# Minibinder mutations against an ArpU family transcriptional regulator from Pediococcus

Target sequence: MLQVNEKQTAQNTKALLKMYPRYKRIASRKFQDKLTTNALRQVRAIDESLKQLNELDAFILKNRFINGFKFNDVAKHVGLGTSRFSDYQKRALLEFAEVYTLDNLISLAGV

Starting binder: PLTPDEEDDLEQYQEFLKTPAGKAYMKLRDKVMAAARAAGSPEAEEEAQYAVQDLFYELLLKSNQ

Predicted complex (target, then binder):
């Protein structure tokens, strides 16, 4: 039986979102080529996926990974302790994986 | 002290480094960083660190598919 590997799925999403600043840098270059076109596709897909999330999930992911604020600073801002914020961040990452369409971020547990 | 997020990231990184792809990554990372240090500019070192980090995540995403 196949079930979602939530830990791995959240890690996949985090790895993608950590690439967003690089995609933005590449997309802002003066020269158009295949790299800038792909980077733009990635930026737009990530931005569009964030728009599909509920307000809190989008806020967490934008501030943690797009704007680069620290884990503890965002946790404090939303009024959560470290452990509960970690759970909320994981939920946000899993929800993002469900709506992101350019690639499959969802990992399956089991055989 | 590390946050839960940072502990998870570190665990993932360390597990990757144990794989053949991780060992190849380390060799490339070390060469890129050595070249950047030899260039002697803070800008070259910063660009190299971004490139190495980006390479890690690209390979990690590829290996998880």
């Amino acid at each position: 039986m196949l079930q979602v590997n939530e830990k791995q799925t959240a890690q996949n999403t985090k790895a993608l979102l950590k690439m967003y600043p690089r995609y933005k840098r590449i997309a802002s270059r003066k020269f158009q080529d295949k790299l800038t076109t792909n980077a733009l596709r990635q930026v737009r897909a990530i931005d569009e996926s964030l728009k599909q999330l509920n307000e809190l999930d989008a806020f967490i992911l934008k501030n943690r990974f797009i704007n680069g604020f620290k884990f503890n600073d965002v946790a404090k801002h939303v009024g959560l302790g470290t452990s509960r914020f970690s759970d909320y961040q994981k939920r946000a990452l899993l929800e993002f994986a469900e709506v992101y369409t350019l690639d499959n971020l969802i990992s399956l547990a089991g055989v | 002290p590390l946050t839960p997020d940072e502990e998870d990231d570190l665990e993932q990184y360390q597990e990757f480094l144990k794989t053949p792809a991780g060992k190849a990554y380390m060799k490339l990372r070390d060469k890129v960083m050595a070249a950047a240090r030899a260039a002697g500019s803070p800008e070259a070192e910063e660009e190299a660190q971004y490139a190495v980090q980006d390479l890690f995540y690209e390979l990690l995403l590829k290996s998880n598919q």

Every structure described here, and every gain, loss or absence of effect, is a computational estimate rather than a measurement.

## Helix 1 and the end of helix 3

The first trial combined D9P, E11F and L61R and was predicted to be very damaging. In helix 1 of the starting binder, Asp9 formed salt bridges with target Lys14 and Lys18, and Glu11 paired with target Lys7. In helix 3, Leu61 rested against target Asn12, Ala15 and Leu16. The variant could not be placed reliably on the target. It had lost acids that complemented the lysines, and had gained a helix-disrupting proline and a charge on a largely nonpolar patch; any of these could have been responsible.

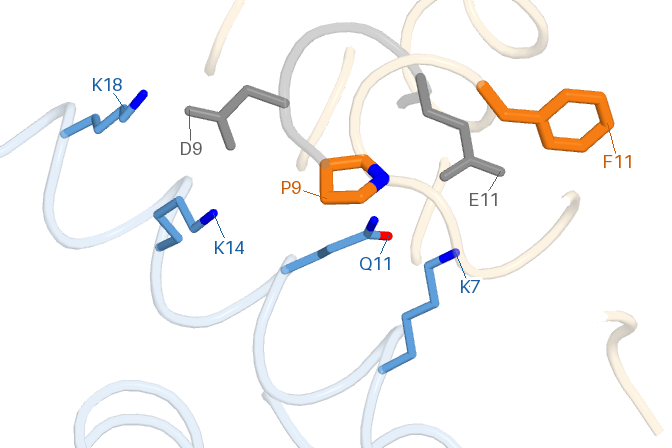
D9P and E11F, overlaid on the earlier pose near target Lys7, Lys14 and Lys18, with old side chains in gray, new ones in orange and target residues in blue. In every panel, a dashed line is a polar contact in that particular model; the description keeps to bonds found in a majority of the models.

P4A, D8E and L61Y, tested together in trial 2, were predicted to be highly harmful. In helix 1, binder Pro4 had lain against target Phe71, Thr82 and Ser86, while Asp8 had hydrogen-bonded to target Gln11 and paired with Lys14. Alanine offers less packing surface, glutamate moves the charge outward, and tyrosine needs more room than Leu61. With no dependable model of the complex, these effects could not be separated.

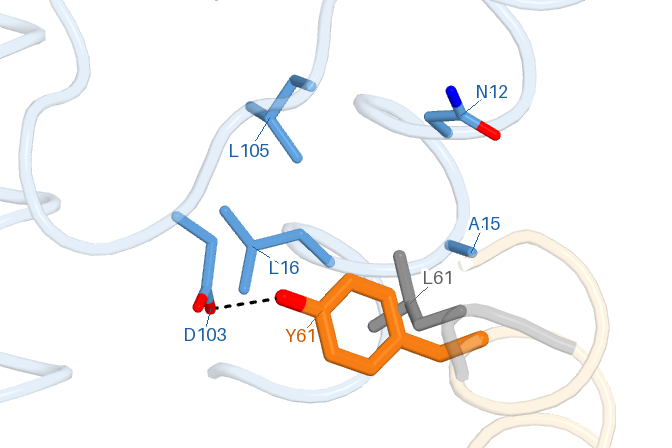
L61Y with target Asn12, Ala15, Leu16, Asp103 and Leu105.

Trial 3 paired D5Y with L61K, a combination predicted to be severely damaging. Binder Asp5, in helix 1, had formed salt bridges with target Lys14 and Arg64, hydrogen-bonded to Gln89 and touched Phe71. Tyrosine cannot supply that negative charge, and lysine probably suited the surface around target Leu16 less well than leucine. The binding mode became uncertain.

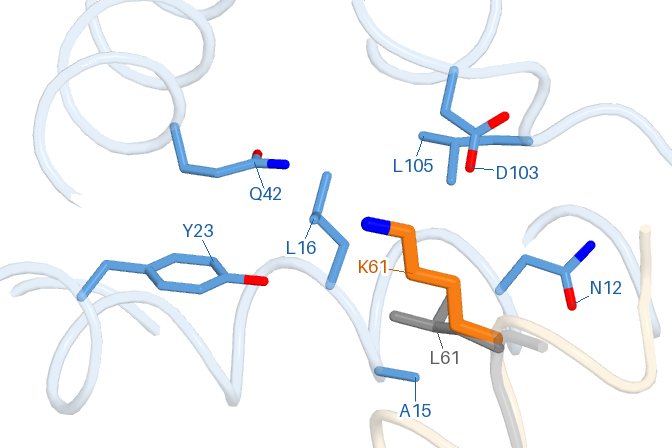
L61K, overlaid on the earlier pose near target Asn12, Ala15, Leu16 and Asp103.

In trial 4, D5G, D9I and L60F were predicted to be very harmful, and no clear pose emerged. Binder Leu60, in helix 3, had only grazed target Ala15. The likelier cause was the removal of both aspartates, which had engaged target Lys14, Lys18 and Arg64, although the bulkier phenylalanine could not be ruled out.

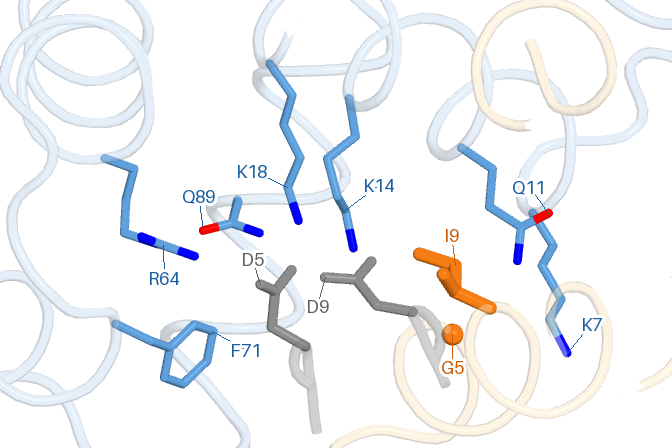
D5G and D9I, overlaid on the earlier pose near target Lys14, Lys18, Arg64 and Gln89.

Q12N with L61H, in trial 5, was predicted to be harmful. Binder Gln12, in helix 1, had lain against target Gln11 and hydrogen-bonded to it. The shorter asparagine may not have reached, and histidine put a polar ring in place of the nonpolar Leu61. The variant's placement was too uncertain to check either idea.

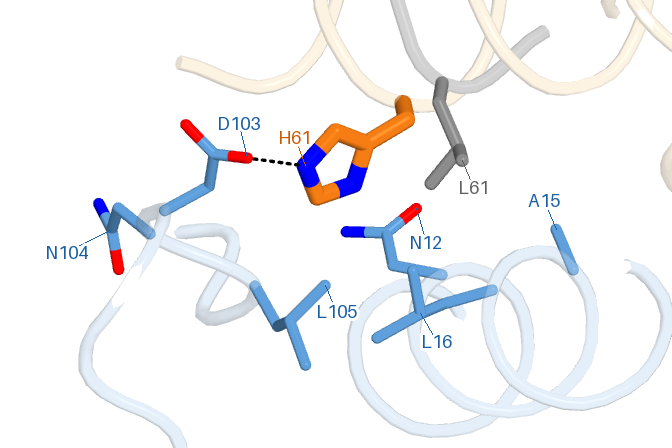
L61H with target Asn12, Ala15, Leu16 and Leu105.

Trial 6 introduced T3D, D8E and V52L, which together were predicted to be damaging. Binder Thr3, in the loop before helix 1, had touched target Phe71, whereas Val52 in helix 3 had no persistent partner. Aspartate is a poor match for an aromatic face, and the longer acid at position 8 may have altered the contacts with target Gln11 and Lys14. No reliable pose was obtained.

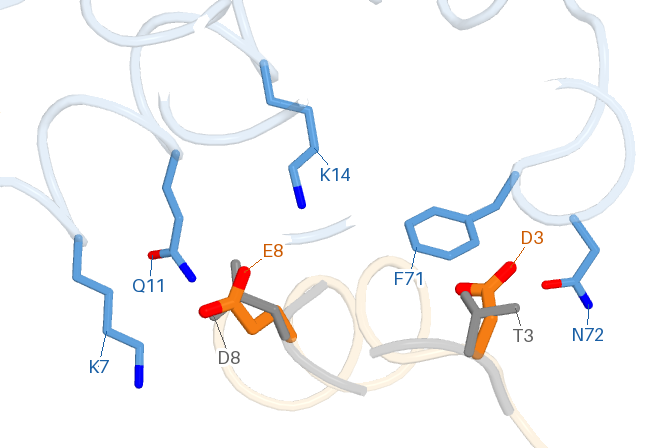
D8E and T3D with target Lys7, Gln11, Lys14 and Phe71.

## Positions along the three helices

The single mutation Q53D was predicted to be harmless in trial 7, with no clear gain. Binder Gln53, midway along helix 3, had made no lasting contact, and the aspartate only brushed target Arg22. The charges were complementary, but no salt bridge formed. The starting design remained the running best.

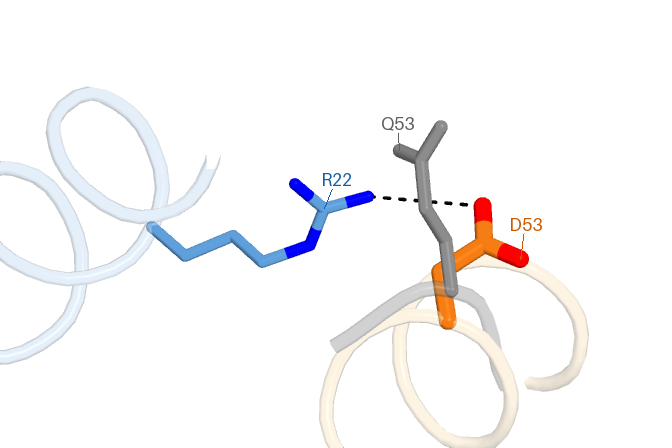
Q53D beside target Arg22.

In trial 8, D5P and E11D were predicted to be highly damaging, leaving the binder without a well-defined position. Proline removed the acid that had engaged target Lys14, Arg64 and Gln89. Aspartate at binder position 11 kept its charge but had less reach toward target Lys7.

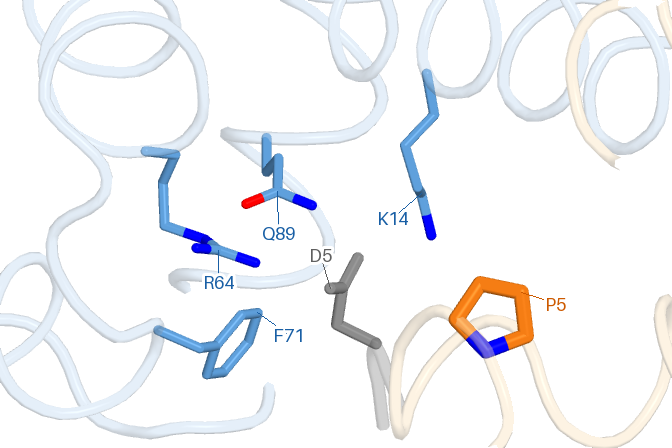
D5P, overlaid on the earlier pose near target Lys14, Arg64, Phe71 and Gln89.

A39K, alone in trial 9, was predicted to be tolerated, with essentially no effect. Neither alanine nor lysine at this helix 2 position made a sustained contact with the target, and the mutation was not kept.

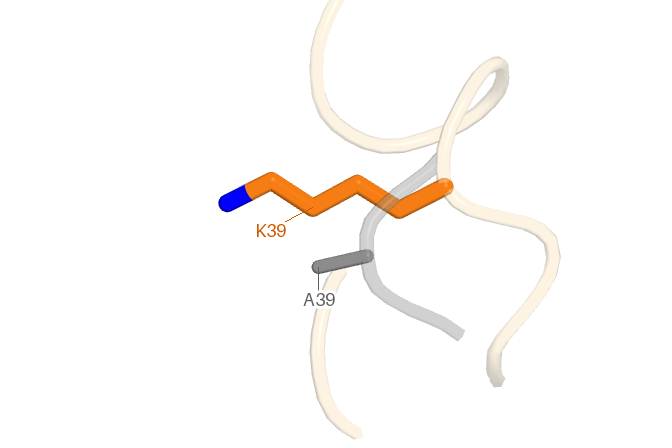
A39K, with no target residue close enough to be drawn.

Trial 10 brought together T3M, D9S and Y50Q and was predicted to be very harmful. Binder Thr3 had contacted target Phe71, and Tyr50 in helix 3 had just reached target Arg25. Serine, like the earlier proline and isoleucine, could not reproduce the salt bridges of Asp9 with target Lys14 and Lys18. That loss was a plausible cause, but the complex could not be modelled with confidence.

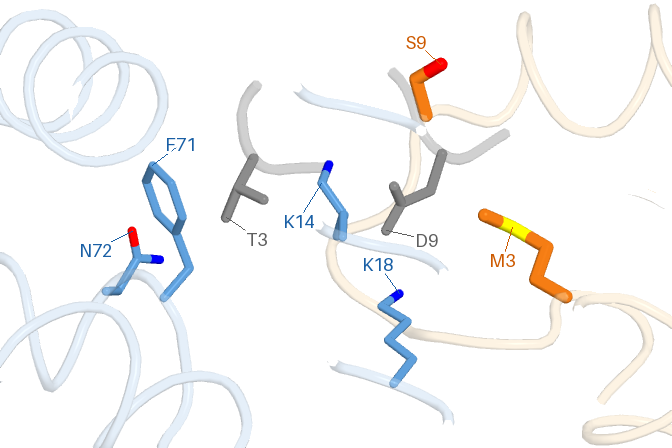
D9S and T3M, overlaid on the earlier pose near target Lys14, Lys18 and Phe71.

P1D, D8E and Y57Q were predicted to be damaging in trial 11, which again gave no trustworthy pose. Binder Pro1, at the N-terminus, had no regular partner, and Asp8 had engaged target Gln11 and Lys14. Tyr57, in helix 3, had covered target Ala15, Lys18 and Met19 and hydrogen-bonded to Lys18. Glutamine can form hydrogen bonds but lacks the broad ring, so lost packing may have contributed.

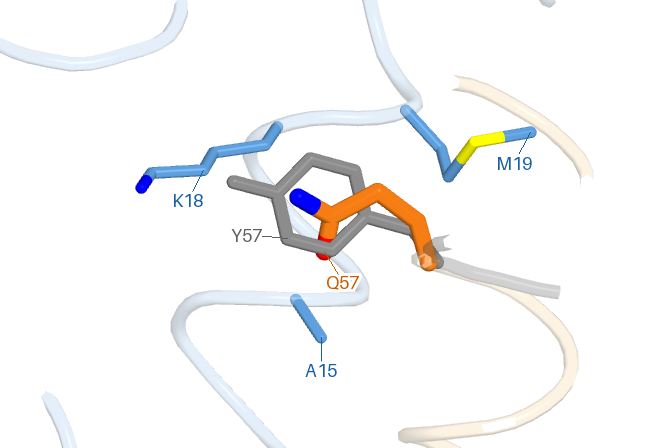
Y57Q with target Ala15, Lys18 and Met19.

Trial 12 combined D8E, A39K and Q53D and was predicted to be advantageous. The binder shifted on the target. Its Asp53 now formed a salt bridge with target Arg22 and lay against Met19, while its Asp54 lost the bridge to Arg22. Binder Tyr57 left target Lys18, gaining contact with Leu16 and a hydrogen bond to Asp103, and binder Leu60 met target Gln11. Glu8 gave up the contacts of Asp8 apart from a faint touch on target Lys14, and Lys39 stayed clear of the interface.

A39K and Q53D had each been neutral alone, and D8E had appeared only in unfavorable combinations. The gain may therefore have come from the new pose as a whole, and no single mutation could be credited. All three were carried forward as the running best.

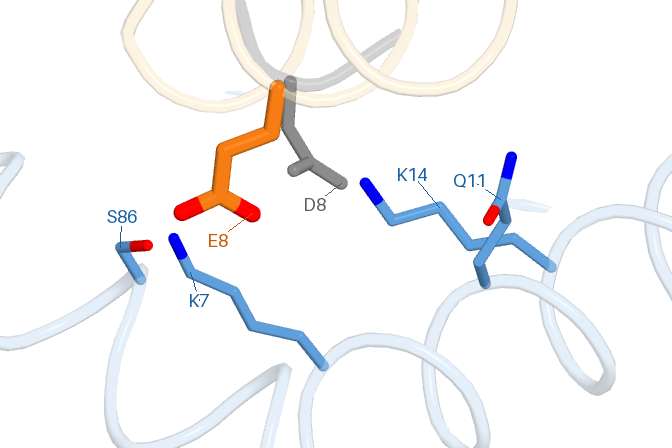
D8E with target Lys7, Gln11, Lys14 and Ser86.

## Helix 3 and its neighbors

In trial 13, Q12G, D53A and Y57W were predicted to be severely harmful. In the running best, Gln12 had touched target Gln11 and hydrogen-bonded to the backbone of Lys7, and Asp53 had paired with target Arg22. Tyr57 had sat among target Ala15, Leu16, Asp103 and Leu105. Glycine and alanine removed the polar groups, while tryptophan added bulk and lacked the hydroxyl suited to Asp103. The variant had no dependable placement.

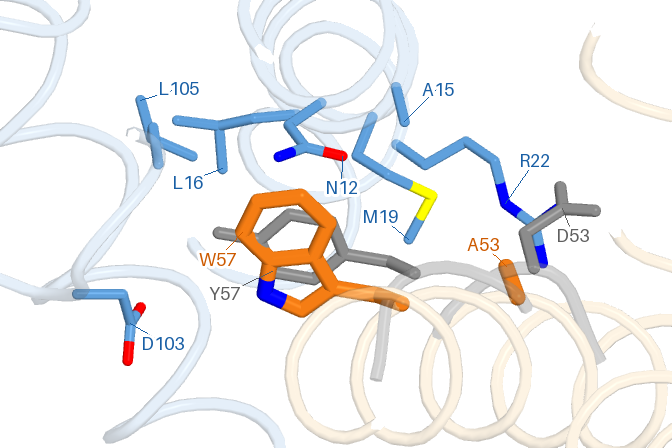
Y57W and D53A with target Ala15, Leu16, Met19, Arg22 and Asp103.

E46R, D53S and N64Q, all in helix 3, were predicted to be very damaging in trial 14. Binder Glu46 and Asp53 had formed salt bridges with target Arg25 and Arg22, respectively, and Asn64 had touched target Gln8 and hydrogen-bonded to Asn12. Reversing one charge and removing another probably spoiled the match to these arginines, while the longer amide may have misplaced its hydrogen bond. The pose could not be established.

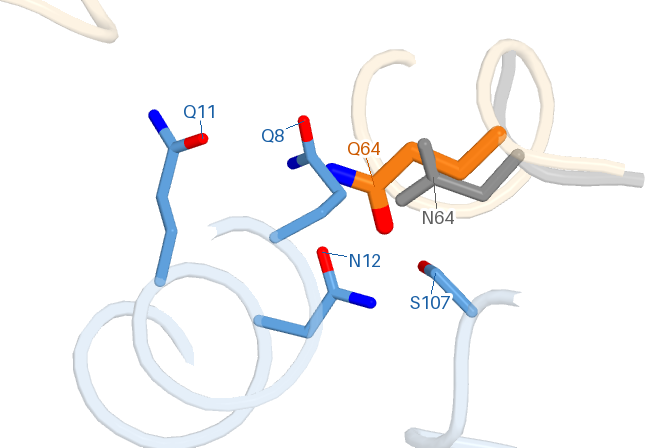
N64Q, overlaid on the earlier pose near target Gln8, Gln11, Asn12 and Ser107.

Trial 15 tested F56L alone, and it was predicted to be highly advantageous. Binder Phe56, in helix 3, had only skimmed target Ala15, and the leucine made no stable contact. Elsewhere, binder Glu8 gained a salt bridge with target Lys14, and Leu60 lost contact with target Gln11. Binder Glu47 came against target Leu35 but also approached the like-charged Asp33. The smaller side chain may have let the helices settle differently, although the contacts did not explain so large a gain. F56L joined the running best.

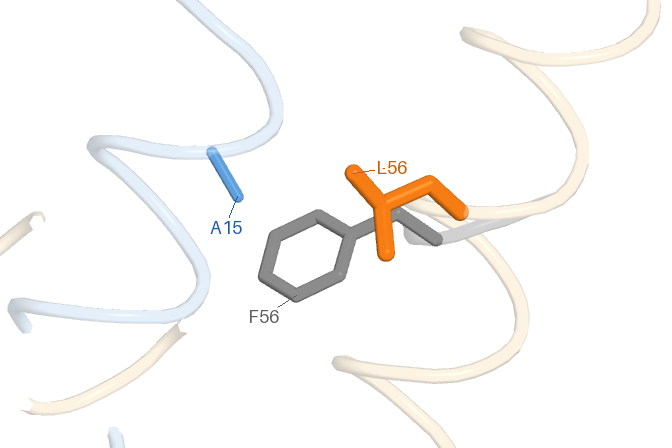
F56L beside target Ala15.

D5V with L61F, in trial 16, was predicted to be very harmful and gave no convincing pose. Valine removed the charged and polar interactions of binder Asp5 with target Lys14, Arg64 and Gln89. Leu61 had by then been nestled against target Asn12, Asp103 and Leu105, where a rigid ring may have fitted poorly.

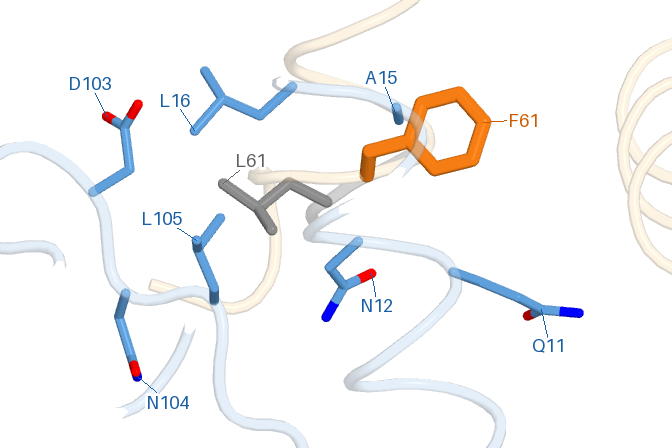
L61F, overlaid on the earlier pose near target Asn12, Leu16, Asp103 and Leu105.

In trial 17, R29K and D54K were predicted to be helpful. Binder position 29, in helix 2, had no consistent target contact before or after. In helix 3, Lys54 kept the contact of Asp54 with target Met19 but lost its hydrogen bond to Tyr23, and binder Asp53 no longer touched Met19. Lysine's long hydrocarbon stem may suit methionine, but the contacts did not account for the benefit, and neither mutation was tested alone. Both entered the running best.

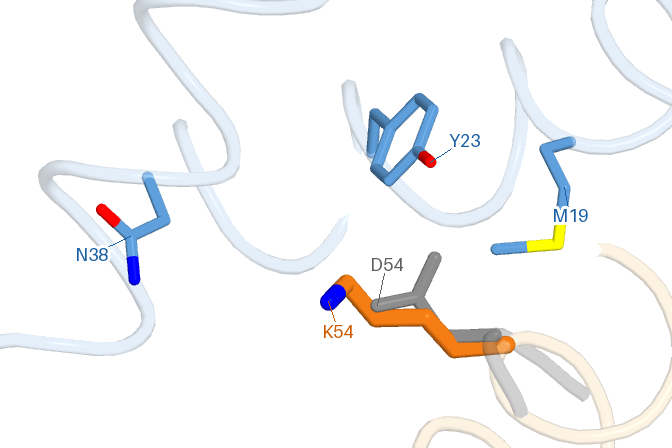
D54K with target Met19, Tyr23 and Asn38.

D30K, in trial 18, was predicted to be tolerated, leaving the outcome about the same. This helix 2 position made no lasting target contact with either charge, and the mutation was not retained.

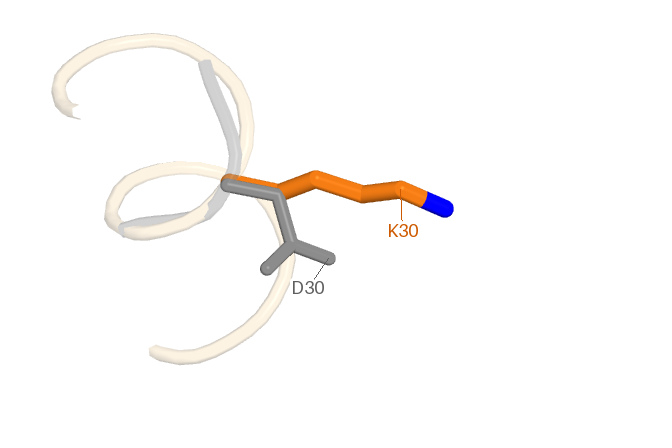
D30K, with no target residue near enough to be drawn.

## The complete interface

The best design overall came from trial 17 and carried D8E, R29K, A39K, Q53D, D54K and F56L. It was predicted to be a large improvement on the start, and its interface was modelled with confidence.

Final binder: PLTPDEEEDLEQYQEFLKTPAGKAYMKLKDKVMAAARAKGSPEAEEEAQYAVDKLLYELLLKSNQ

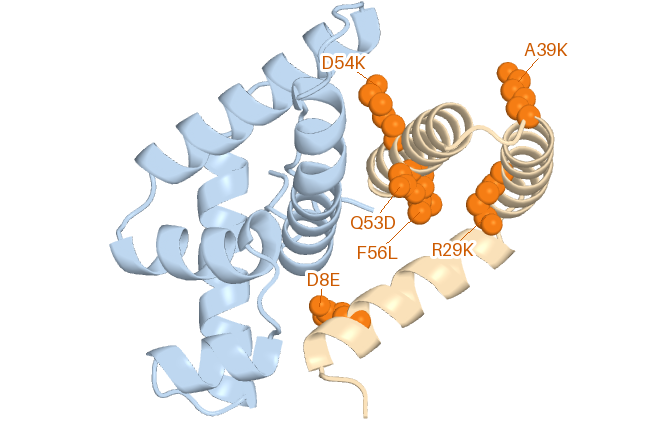
The final complex, with the target in pale blue, the binder in pale orange and the side chains that differ from the start as orange spheres.

The predictions favored acids facing the target's basic patches. In binder helix 1, Asp5, Glu8 and Asp9 converged on target Lys14, with Asp5 also reaching Arg64 and Gln89, and Asp9 reaching Lys18. In helix 3, Asp53 paired with target Arg22, Glu46 with Arg25 and Arg29, and Glu47 with Arg29.

Between and beyond these patches, the models favored nonpolar packing and neutral polar groups. Binder Tyr50 lay against target Arg22, Tyr23 and Ile26, and Lys54 against Met19. Tyr57 covered target Ala15, Leu16 and Met19 while hydrogen-bonding to Asp103, and Leu61 fitted against Asn12, Asp103 and Leu105. Binder Thr3 met target Phe71, Gln12 met Gln11, and Asn64 hydrogen-bonded to Asn12. Leucine was strongly preferred to phenylalanine at binder position 56, despite lacking a steady contact of its own.

The predictions argued against removing the acids at binder positions 5, 9 and, once it paired with target Arg22, 53. They also disfavored replacing Tyr57 or putting charged or aromatic residues at position 61. Each of these changes was made alongside others, so they are cautions rather than isolated effects.